The starting design is a 91-residue minibinder against a nuclear transport factor 2 family protein from Streptomyces.

Target sequence: MEEDGRSAPPEWVIEFFREIDTLEFGPGFASFTDETEMHCGAGLVLGVEAIKAAFAQFAGPLETSHKVIEYWDHGRVKFLRGEAVMSMTNRPGAVVTMPFMHLYTMSDSDATKVRTIRVTAGPLQLENFVDNVATALAAVC

Starting binder sequence: SNLFRLFDVAERVLEKTAGKDPEIAADFRKDLKDIKAEARKAEEEDDESDRLKSALDSLDKLTDAFLKYLDRMKAPDADQFGLQLRPSFIQ

Predicted complex (target, then binder):
């Protein structure tokens, strides 16, 4: 392990993203408990079963492939960044690569269990997106 | 919330592109109004898990309405634009 905590992602992180990509939840969620909090955008999801349900609802219409690019372990705090390659299952003609980050804090009473996870992705460039759509529509004259 | 920022983005697209076909734009404007009203009502639910579930339901409806609009307007790359909009919910 390097001085700054950088390492290969541990097995449970690898399993976690594989299970999100297949929506077949198992040992990748063993570090999550009924007290684990997931923070995503403005939302707060409490407990491992609700967290699984949120991933299933969000990712259900998608085909996804998450790749962890960098992982840092500072004991009770862990950070990763990655990229998710995604398409809509019913509109497979397009693919997007979305950068994402997770920040994990481990439980004070059991350092093998996740207390919190913060999930972020993006960003959407508001000016670029709106202008890009408008340009595309103008070309169809 | 992030959901309402996506409504703002969709509304800005609508306003910038409505002139191409006002009838198609009017249908989309109605869809956005109806979905947004439902989403605002759902924010008043007491349970946070229920609020997130309702927000994700609204995200699905918003994405579908947006793609329907782009399809009716014959936009190239509609699939790509839908894919850029939906994941931005978790920023």
């Amino acid at each position: 392990m390097e001085e700054d905590g950088r390492s290969a992602p541990p097995e449970w992180v690898i399993e976690f993203f594989r299970e999100i990509d297949t929506l077949e939840f198992g040992p990748g969620f063993a570090s999550f408990t009924d007290e684990t909090e997931m923070h995503c955008g403005a939302g707060l999801v409490l407990g491992v079963e609700a967290i699984k349900a949120a991933f299933a609802q969000f990712a259900g219409p998608l085909e996804t492939s998450h790749k962890v690019i960098e992982y840092w372990d500072h004991g009770r705090v862990k950070f990763l960044r990655g990229e998710a390659v995604m398409s809509m299952t019913n509109r497979p003609g397009a693919v997007v690569t979305m950068p994402f980050m997770h920040l994990y804090t481990m439980s004070d009473s059991d350092a093998t269990k996740v207390r919190t996870i913060r999930v972020t992705a993006g960003p959407l460039q508001l000016e670029n997106f709106v202008d890009n759509v408008a340009t595309a529509l103008a070309a169809v004259c | 919330s992030n959901l309402f920022r996506l409504f703002d983005v969709a509304e800005r697209v609508l306003e910038k592109t409505a002139g191409k076909d006002p009838e198609i734009a009017a249908d989309f404007r109605k869809d956005l109004k109806d979905i947004k009203a439902e989403a605002r009502k759902a924010e008043e639910e007491d349970d946070e898990s229920d609020r997130l579930k309702s927000a994700l339901d609204s995200l699905d409806k918003l994405t579908d309405a947006f793609l329907k609009y782009l399809d009716r307007m014959k936009a190239p790359d509609a699939d790509q634009f839908g894919l850029q909009l939906r994941p931005s919910f978790i920023q």

No binder here has been made or tested, so every structure and binding effect is a prediction.

The binder's helix 1 lies along the target helix that carries F129, V130, V133 and L137. Its helix 3 runs from target L44 and V45 past Q57 and F58 to R91. Its helix 4 sits between these regions, touching target F129, M86, M98 and L124. Each step mutates the reference, meaning the best design so far, and is compared with it.

## Step 1: L6F+P76K

For the L6F+P76K variant, the predicted strength of binding shrinks sharply. In helix 1, L6 has no steady target contact, and F6 only grazes target L126. The loop residue P76 rests on target A136 and V140, which K76 hardly reaches. Binder L56 and L59 also leave target F58. Losing a rigid proline may loosen the loop, but the two mutations cannot be separated. Neither is kept.

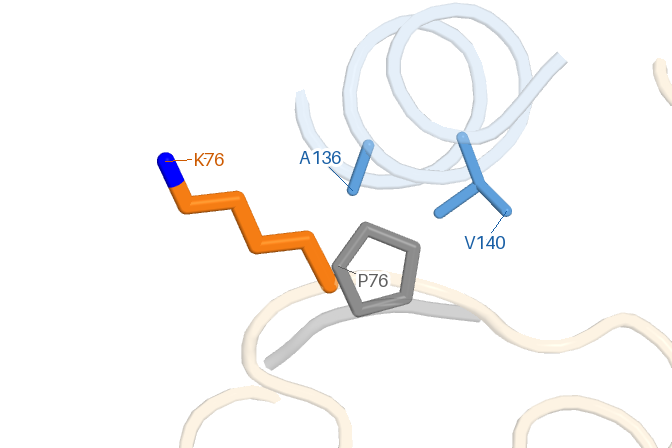
P76K beside target A136 and V140, with the old side chain gray, the new one orange and target residues blue. Dashes in these pictures mark polar contacts in a single prediction; a bond that most other predictions lack is treated as absent in the text.

## Step 2: F89P

F89P probably leaves the binder holding the target much less tightly, according to the prediction. F89, in helix 4, only brushes target G41. P89 lies against target F58, but the pose shifts: binder E48 and L52 leave target L44 and V45, and L52 moves to target F79. Proline lacks the backbone NH that a helix needs, so a distorted helix 4 is a plausible cause. The reference is unchanged.

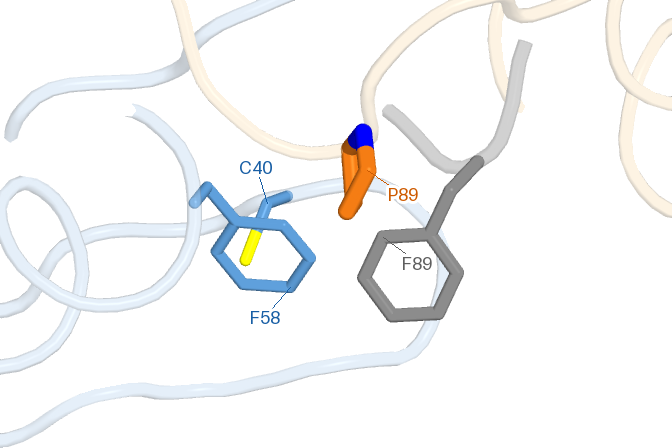
F89P with target C40 and F58.

## Step 3: S49N

The computed binding outlook for S49N is positive. S49, in helix 3, makes only glancing contact with target A50. N49 packs against A50 and hydrogen-bonds to the backbone of target L46. Nearby, binder L56 gains target A54 and D60 bonds to target Q57, although K53 loses its backbone bond to that residue. The longer amide appears to reach a strand that serine cannot, anchoring this end of the helix. The S49N design becomes the reference.

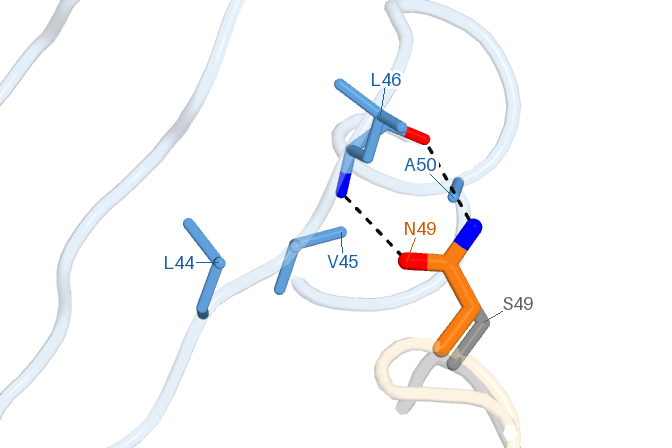
S49N among target L44, V45, L46 and A50.

## Step 4: K16M+F81M

The predicted outcome of K16M+F81M for engagement of the target is a large loss. In the reference, K16 of helix 1 forms a salt bridge with target D131 and touches V130 and A134. F81 of helix 4 sits against target F129, N132, V133 and A136. The variant cannot be placed reliably on the target. Methionine supplies neither the charge nor the flat ring, and either loss could be responsible. Both mutations are dropped.

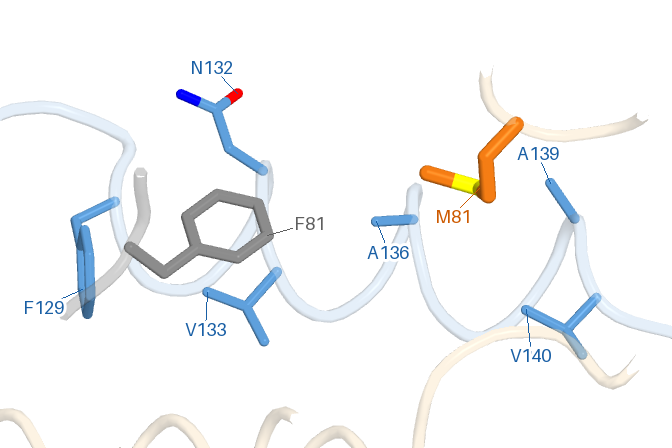
F81M laid onto the reference pose, near target F129, N132, V133 and A136.

## Step 5: N49A+Q84T

With N49A+Q84T, the modelled complex seems more loosely bound. A49 cannot form the hydrogen bond to target L46 and only skims L44, while binder L52 loses target C40 and V45. In helix 4, T84 touches target F129 just as Q84 does. Given step 3, the missing asparagine is the likelier cause, although Q84T is not tested alone. The reference keeps N49 and Q84.

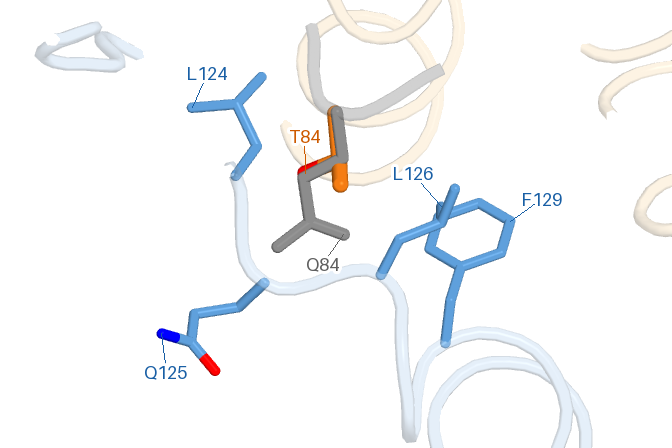
Q84T with target L124, Q125, L126 and F129.

## Step 6: I90M

For the I90M variant, the expected strength of binding stays about the same. I90, at the end of helix 4, contacts target F58 and A121. M90 keeps F58, extends to target C40 and V119, and forms a backbone-to-backbone hydrogen bond with A121. This nonpolar site seems to accept either a branched or a flexible chain, with no reward for the extra reach. I90 stays.

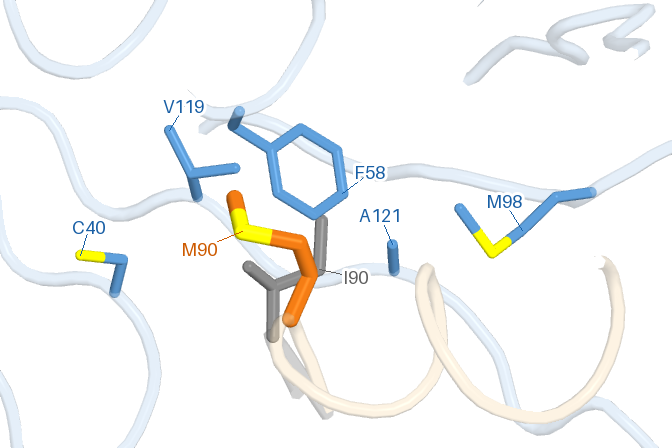
I90M among target C40, F58, M98, V119 and A121.

## Step 7: D60N

D60N probably leaves the modelled binder attached about as tightly. D60, in helix 3, hydrogen-bonds to target Q57, and N60 bonds to that residue's backbone. Binder D57 and R86 lose their bonds to Q57, while K53 regains one. The polar network apparently rearranges without needing a negative charge at this position. The mutation is not carried forward.

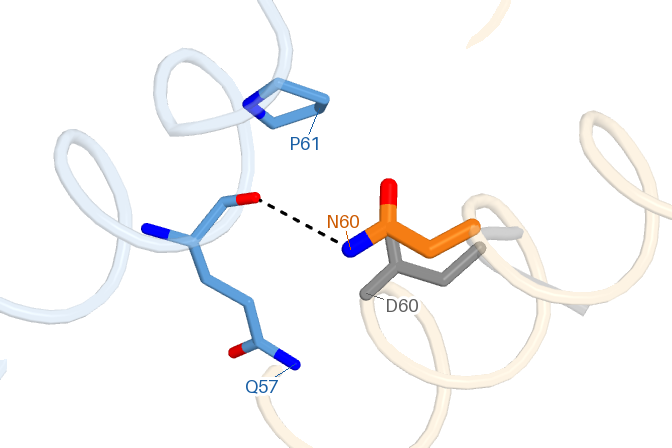
D60N near target Q57 and P61.

## Step 8: A75Y

The predicted binding outlook for A75Y is neutral. A75, in the loop before helix 4, touches target L137, and the tyrosine ring spreads onto V133 and A136 as well. Binder R12 gains a salt bridge with target E127, but V9 and V13 lose target F129 and V133, respectively. The ring may simply take over surface that helix 1 already covers. A75 remains.

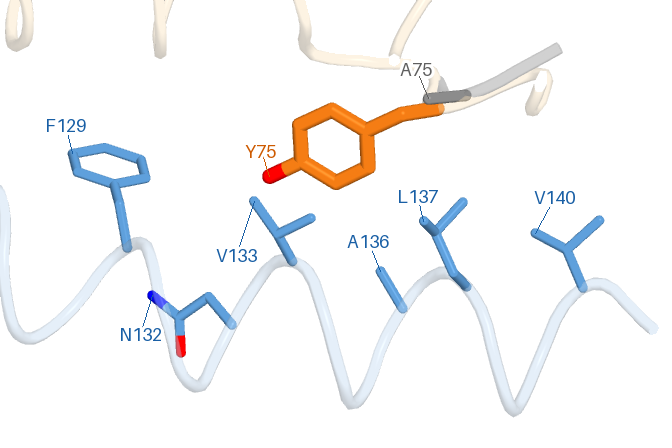
A75Y against the target surface around V133, A136 and L137.

## Step 9: P76D+R86L

The computed outcome of P76D+R86L is a severe loss of engagement. P76 covers target A136 and V140, while R86 of helix 4 hydrogen-bonds to the backbone of target Q57 and F58 and leans on P61. No dependable pose emerges for the variant. Aspartate brings charge to a nonpolar patch, and leucine cannot make the arginine's bonds. As in step 1, replacing P76 accompanies a large drop, but again its share is unknown. The pair is discarded.

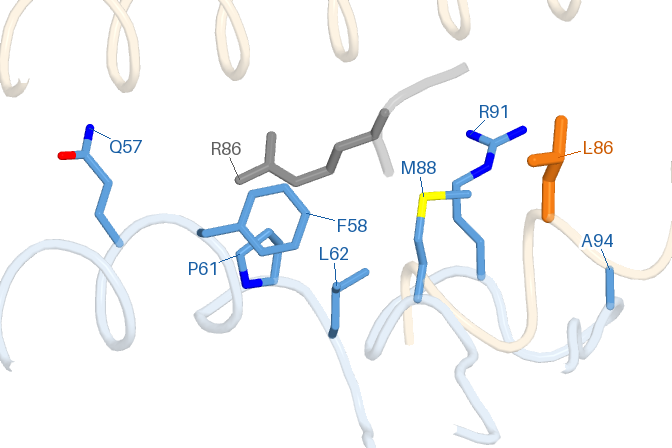
R86L laid onto the reference pose, near target Q57, F58 and P61.

## Step 10: E48D+K74E

With E48D+K74E, the predicted complex seems about as tightly bound. In helix 3, the shorter D48 still rests on target L44. At loop position 74, both lysine and glutamate merely graze target V140. Neither position forms a salt bridge with the target, which may be why shortening one side chain and reversing the other's charge matter so little. The reference stands.

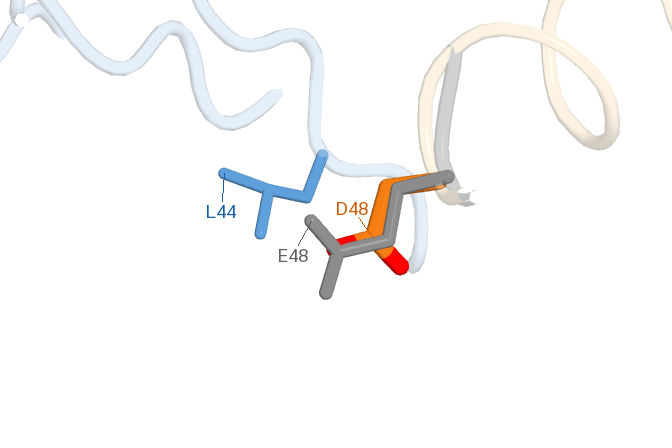
E48D beside target L44.

## Step 11: A78H

For the A78H variant, the computed strength of binding falls. A78, in helix 4, lightly touches target R91, whereas H78 has no stable target contact. Binder L67 also loses target M88 and R91, and L56 loses target F58. The bulkier ring may disturb how helices 3 and 4 sit together, so a residue with little contact of its own can still matter. A78 is retained.

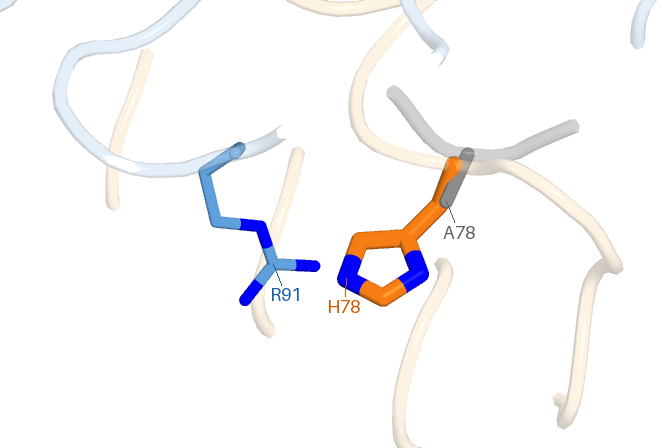
A78H near target R91.

## Step 12: K20F+K53T

K20F+K53T is expected to leave the binder holding the target about as tightly. K20, in helix 1, contacts target L137 and V140, while F20 covers L137, A138 and C141. In helix 3, K53 only brushes target Q57. T53 makes a backbone hydrogen bond to it, but binder D60 loses its own bond there. Both sites seem to exchange one contact for another, and neither mutation is adopted.

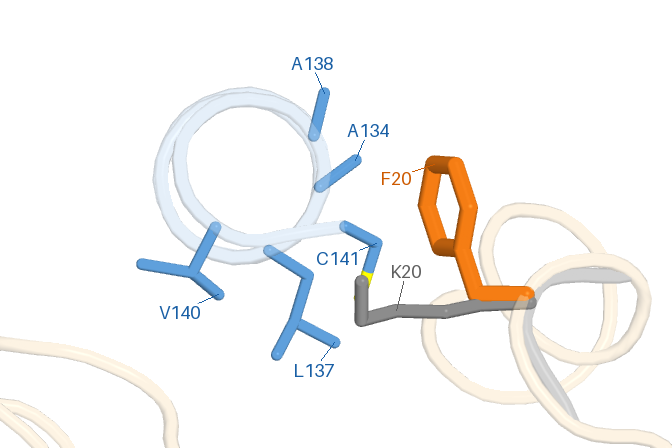
K20F with target A134, L137, A138, V140 and C141.

## Step 13: L67D

The modelled binding outlook for L67D is negative. L67, in helix 3, packs against target M88 and R91. D67 holds neither, and binder D79 loses its hydrogen bond to the backbone of target G93. Although an arginine is close by, the aspartate forms no salt bridge. The site appears to favor a nonpolar chain against the methionine and the arginine's aliphatic stem. L67 stays.

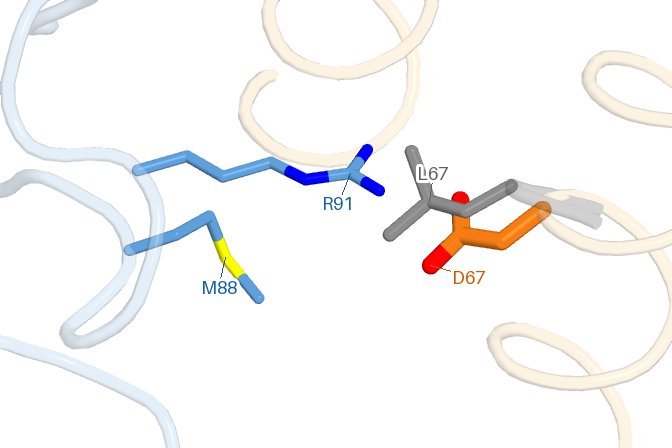
L67D beside target M88 and R91.

## Step 14: F66K+A78M

For engagement of the target, the predicted outcome of F66K+A78M is a large loss. In the reference, F66 of helix 3 meets target F129 and A78 sits at the edge of target R91. The variant has no trustworthy placement. Lysine would put a charge into a hydrophobic cluster, and methionine adds bulk where histidine is already unfavorable, so both may contribute. Neither is kept.

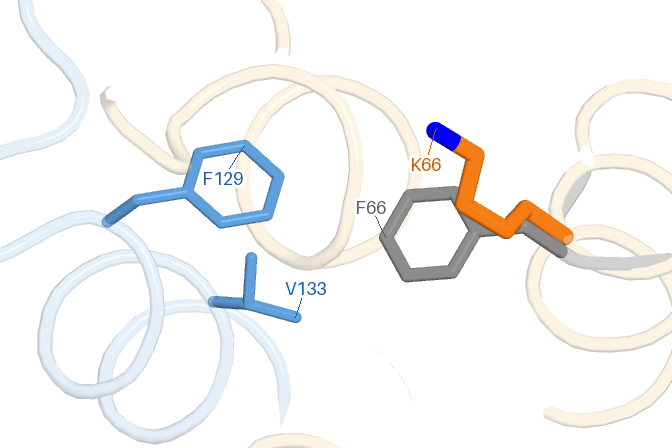
F66K laid onto the reference pose, near target F129 and V133.

## Step 15: R5M

With R5M, the computed complex seems just about as tightly bound. Near the start of helix 1, arginine and methionine alike only skim target L126, and other contacts are unchanged. The position is probably too peripheral for its charge to matter. The reference keeps R5.

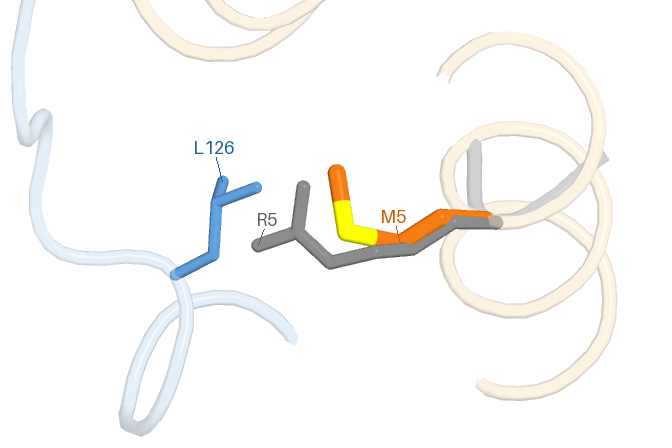
R5M near target L126.

## Step 16: K74Y+S88I

For the K74Y+S88I variant, the expected strength of binding drops steeply. In the reference, K74 hardly reaches target V140, and S88 of helix 4 lies against target L126. The variant's position on the target is uncertain. Since position 74 tolerates glutamate, crowding by the branched isoleucine is a reasonable suspect, but tyrosine could also be at fault. Both are dropped.

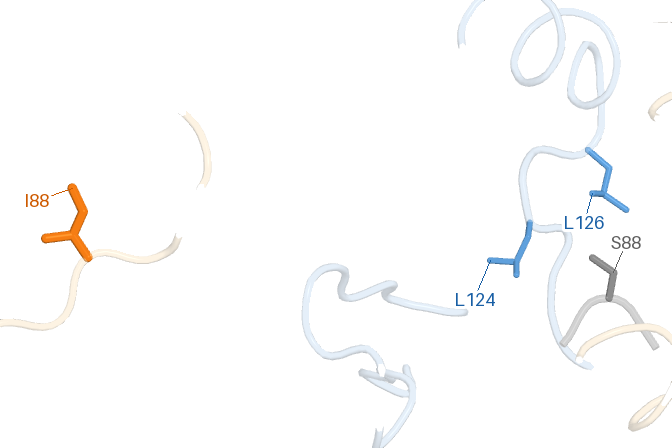
S88I laid onto the reference pose, beside target L124 and L126.

## Step 17: V13I+L52F

V13I+L52F probably leaves the modelled binder gripping the target more tightly. In helix 1, I13 keeps the valine's contacts with target F129, V130 and V133. In helix 3, L52 touches target C40 and V45, and F52 extends this to G43 and A54. Binder I90 also gains target C40. The ring seems to fill this nonpolar patch more fully, though isoleucine may also fit more snugly, and neither is tested alone. Both join S49N in the new reference.

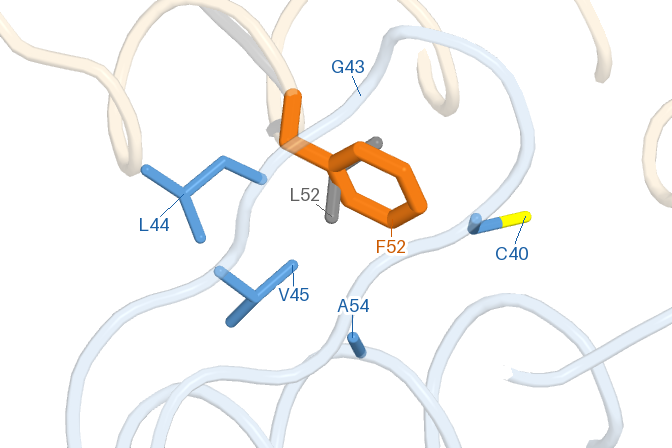
L52F among target C40, G43, L44, V45 and A54.

## Step 18: R5M+R86Y

The predicted binding outlook for R5M+R86Y is neutral. M5 now settles on target L126, which R5 only grazes. Y86 gives up the arginine's hydrogen bonds to the backbone of target Q57 and F58, but keeps contact with F58 and P61 and adds L62 and M88. Broader packing may offset the missing bonds, so their loss alone is unlikely to explain step 9. The reference is unchanged.

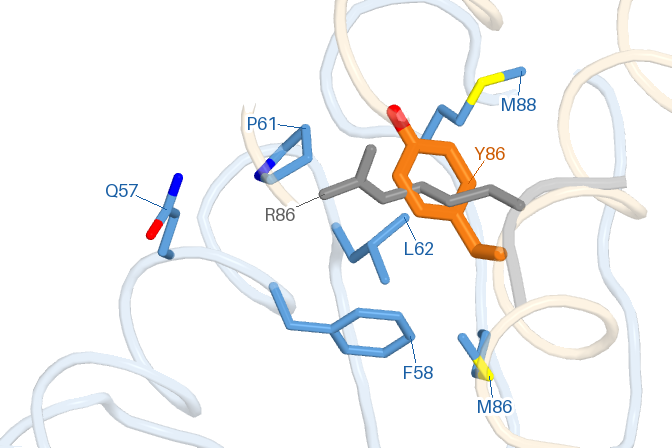
R86Y with target Q57, F58, P61, L62, M86 and M88.

## Step 19: K20Y

The computed outcome of K20Y for engagement of the target is essentially no change. In this reference, K20 touches target V140 and hydrogen-bonds to its backbone. Y20 instead lies on target L137, A138 and C141, as F20 does in step 12. A polar contact and aromatic packing appear roughly interchangeable at this edge of the interface. K20 stays.

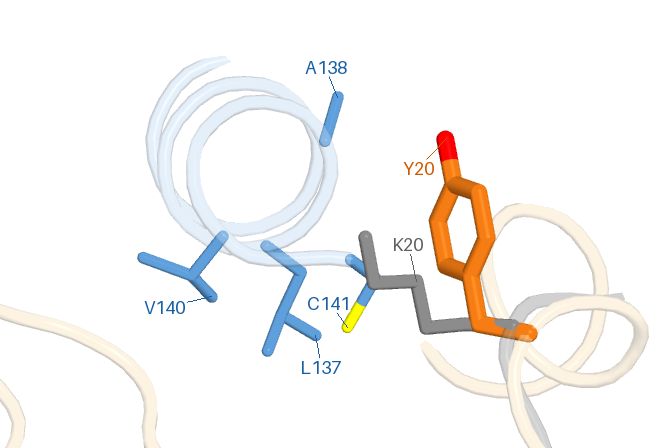
K20Y with target L137, A138, V140 and C141.

## The resulting design

The best design overall is the one from step 17, carrying V13I+S49N+L52F. It is predicted to bind far better than the starting design, and its interface is modelled with confidence.

Final binder sequence: SNLFRLFDVAERILEKTAGKDPEIAADFRKDLKDIKAEARKAEEEDDENDRFKSALDSLDKLTDAFLKYLDRMKAPDADQFGLQLRPSFIQ

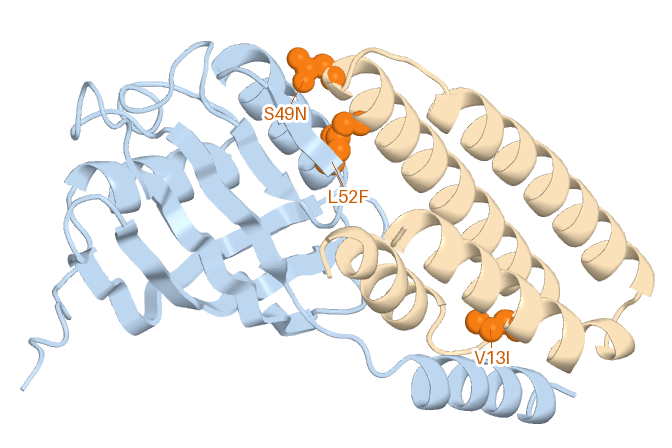
The whole final complex, with the target pale blue, the binder pale orange and side chains that differ from the start as orange spheres.

## What the target wants

The predictions favor nonpolar coverage of the target helix around F129, V133 and L137, supplied by binder V9, I13, F66, P76 and F81, with K16 pairing with target D131. Across the interface, they favor an asparagine at binder position 49 to reach the backbone of target L46, and F52, in combination with I13, to cover target C40, V45 and A54. Binder L56, L59 and I90 surround target F58. Near target M88 and R91, a leucine is preferred at binder position 67, while D71 and D79 provide the salt bridges.

Binder positions 5, 20, 48, 53, 60, 75 and 90 accept the replacements tried without predicted gain, as do glutamate at 74 and tyrosine at 86. Extra contacts alone are therefore no guarantee of improvement.

The predictions argue against proline at binder position 89, aspartate at 67 and added bulk at 78. They also suggest caution about removing P76, F66, F81 or K16, or enlarging S88, although that evidence comes only from paired mutations.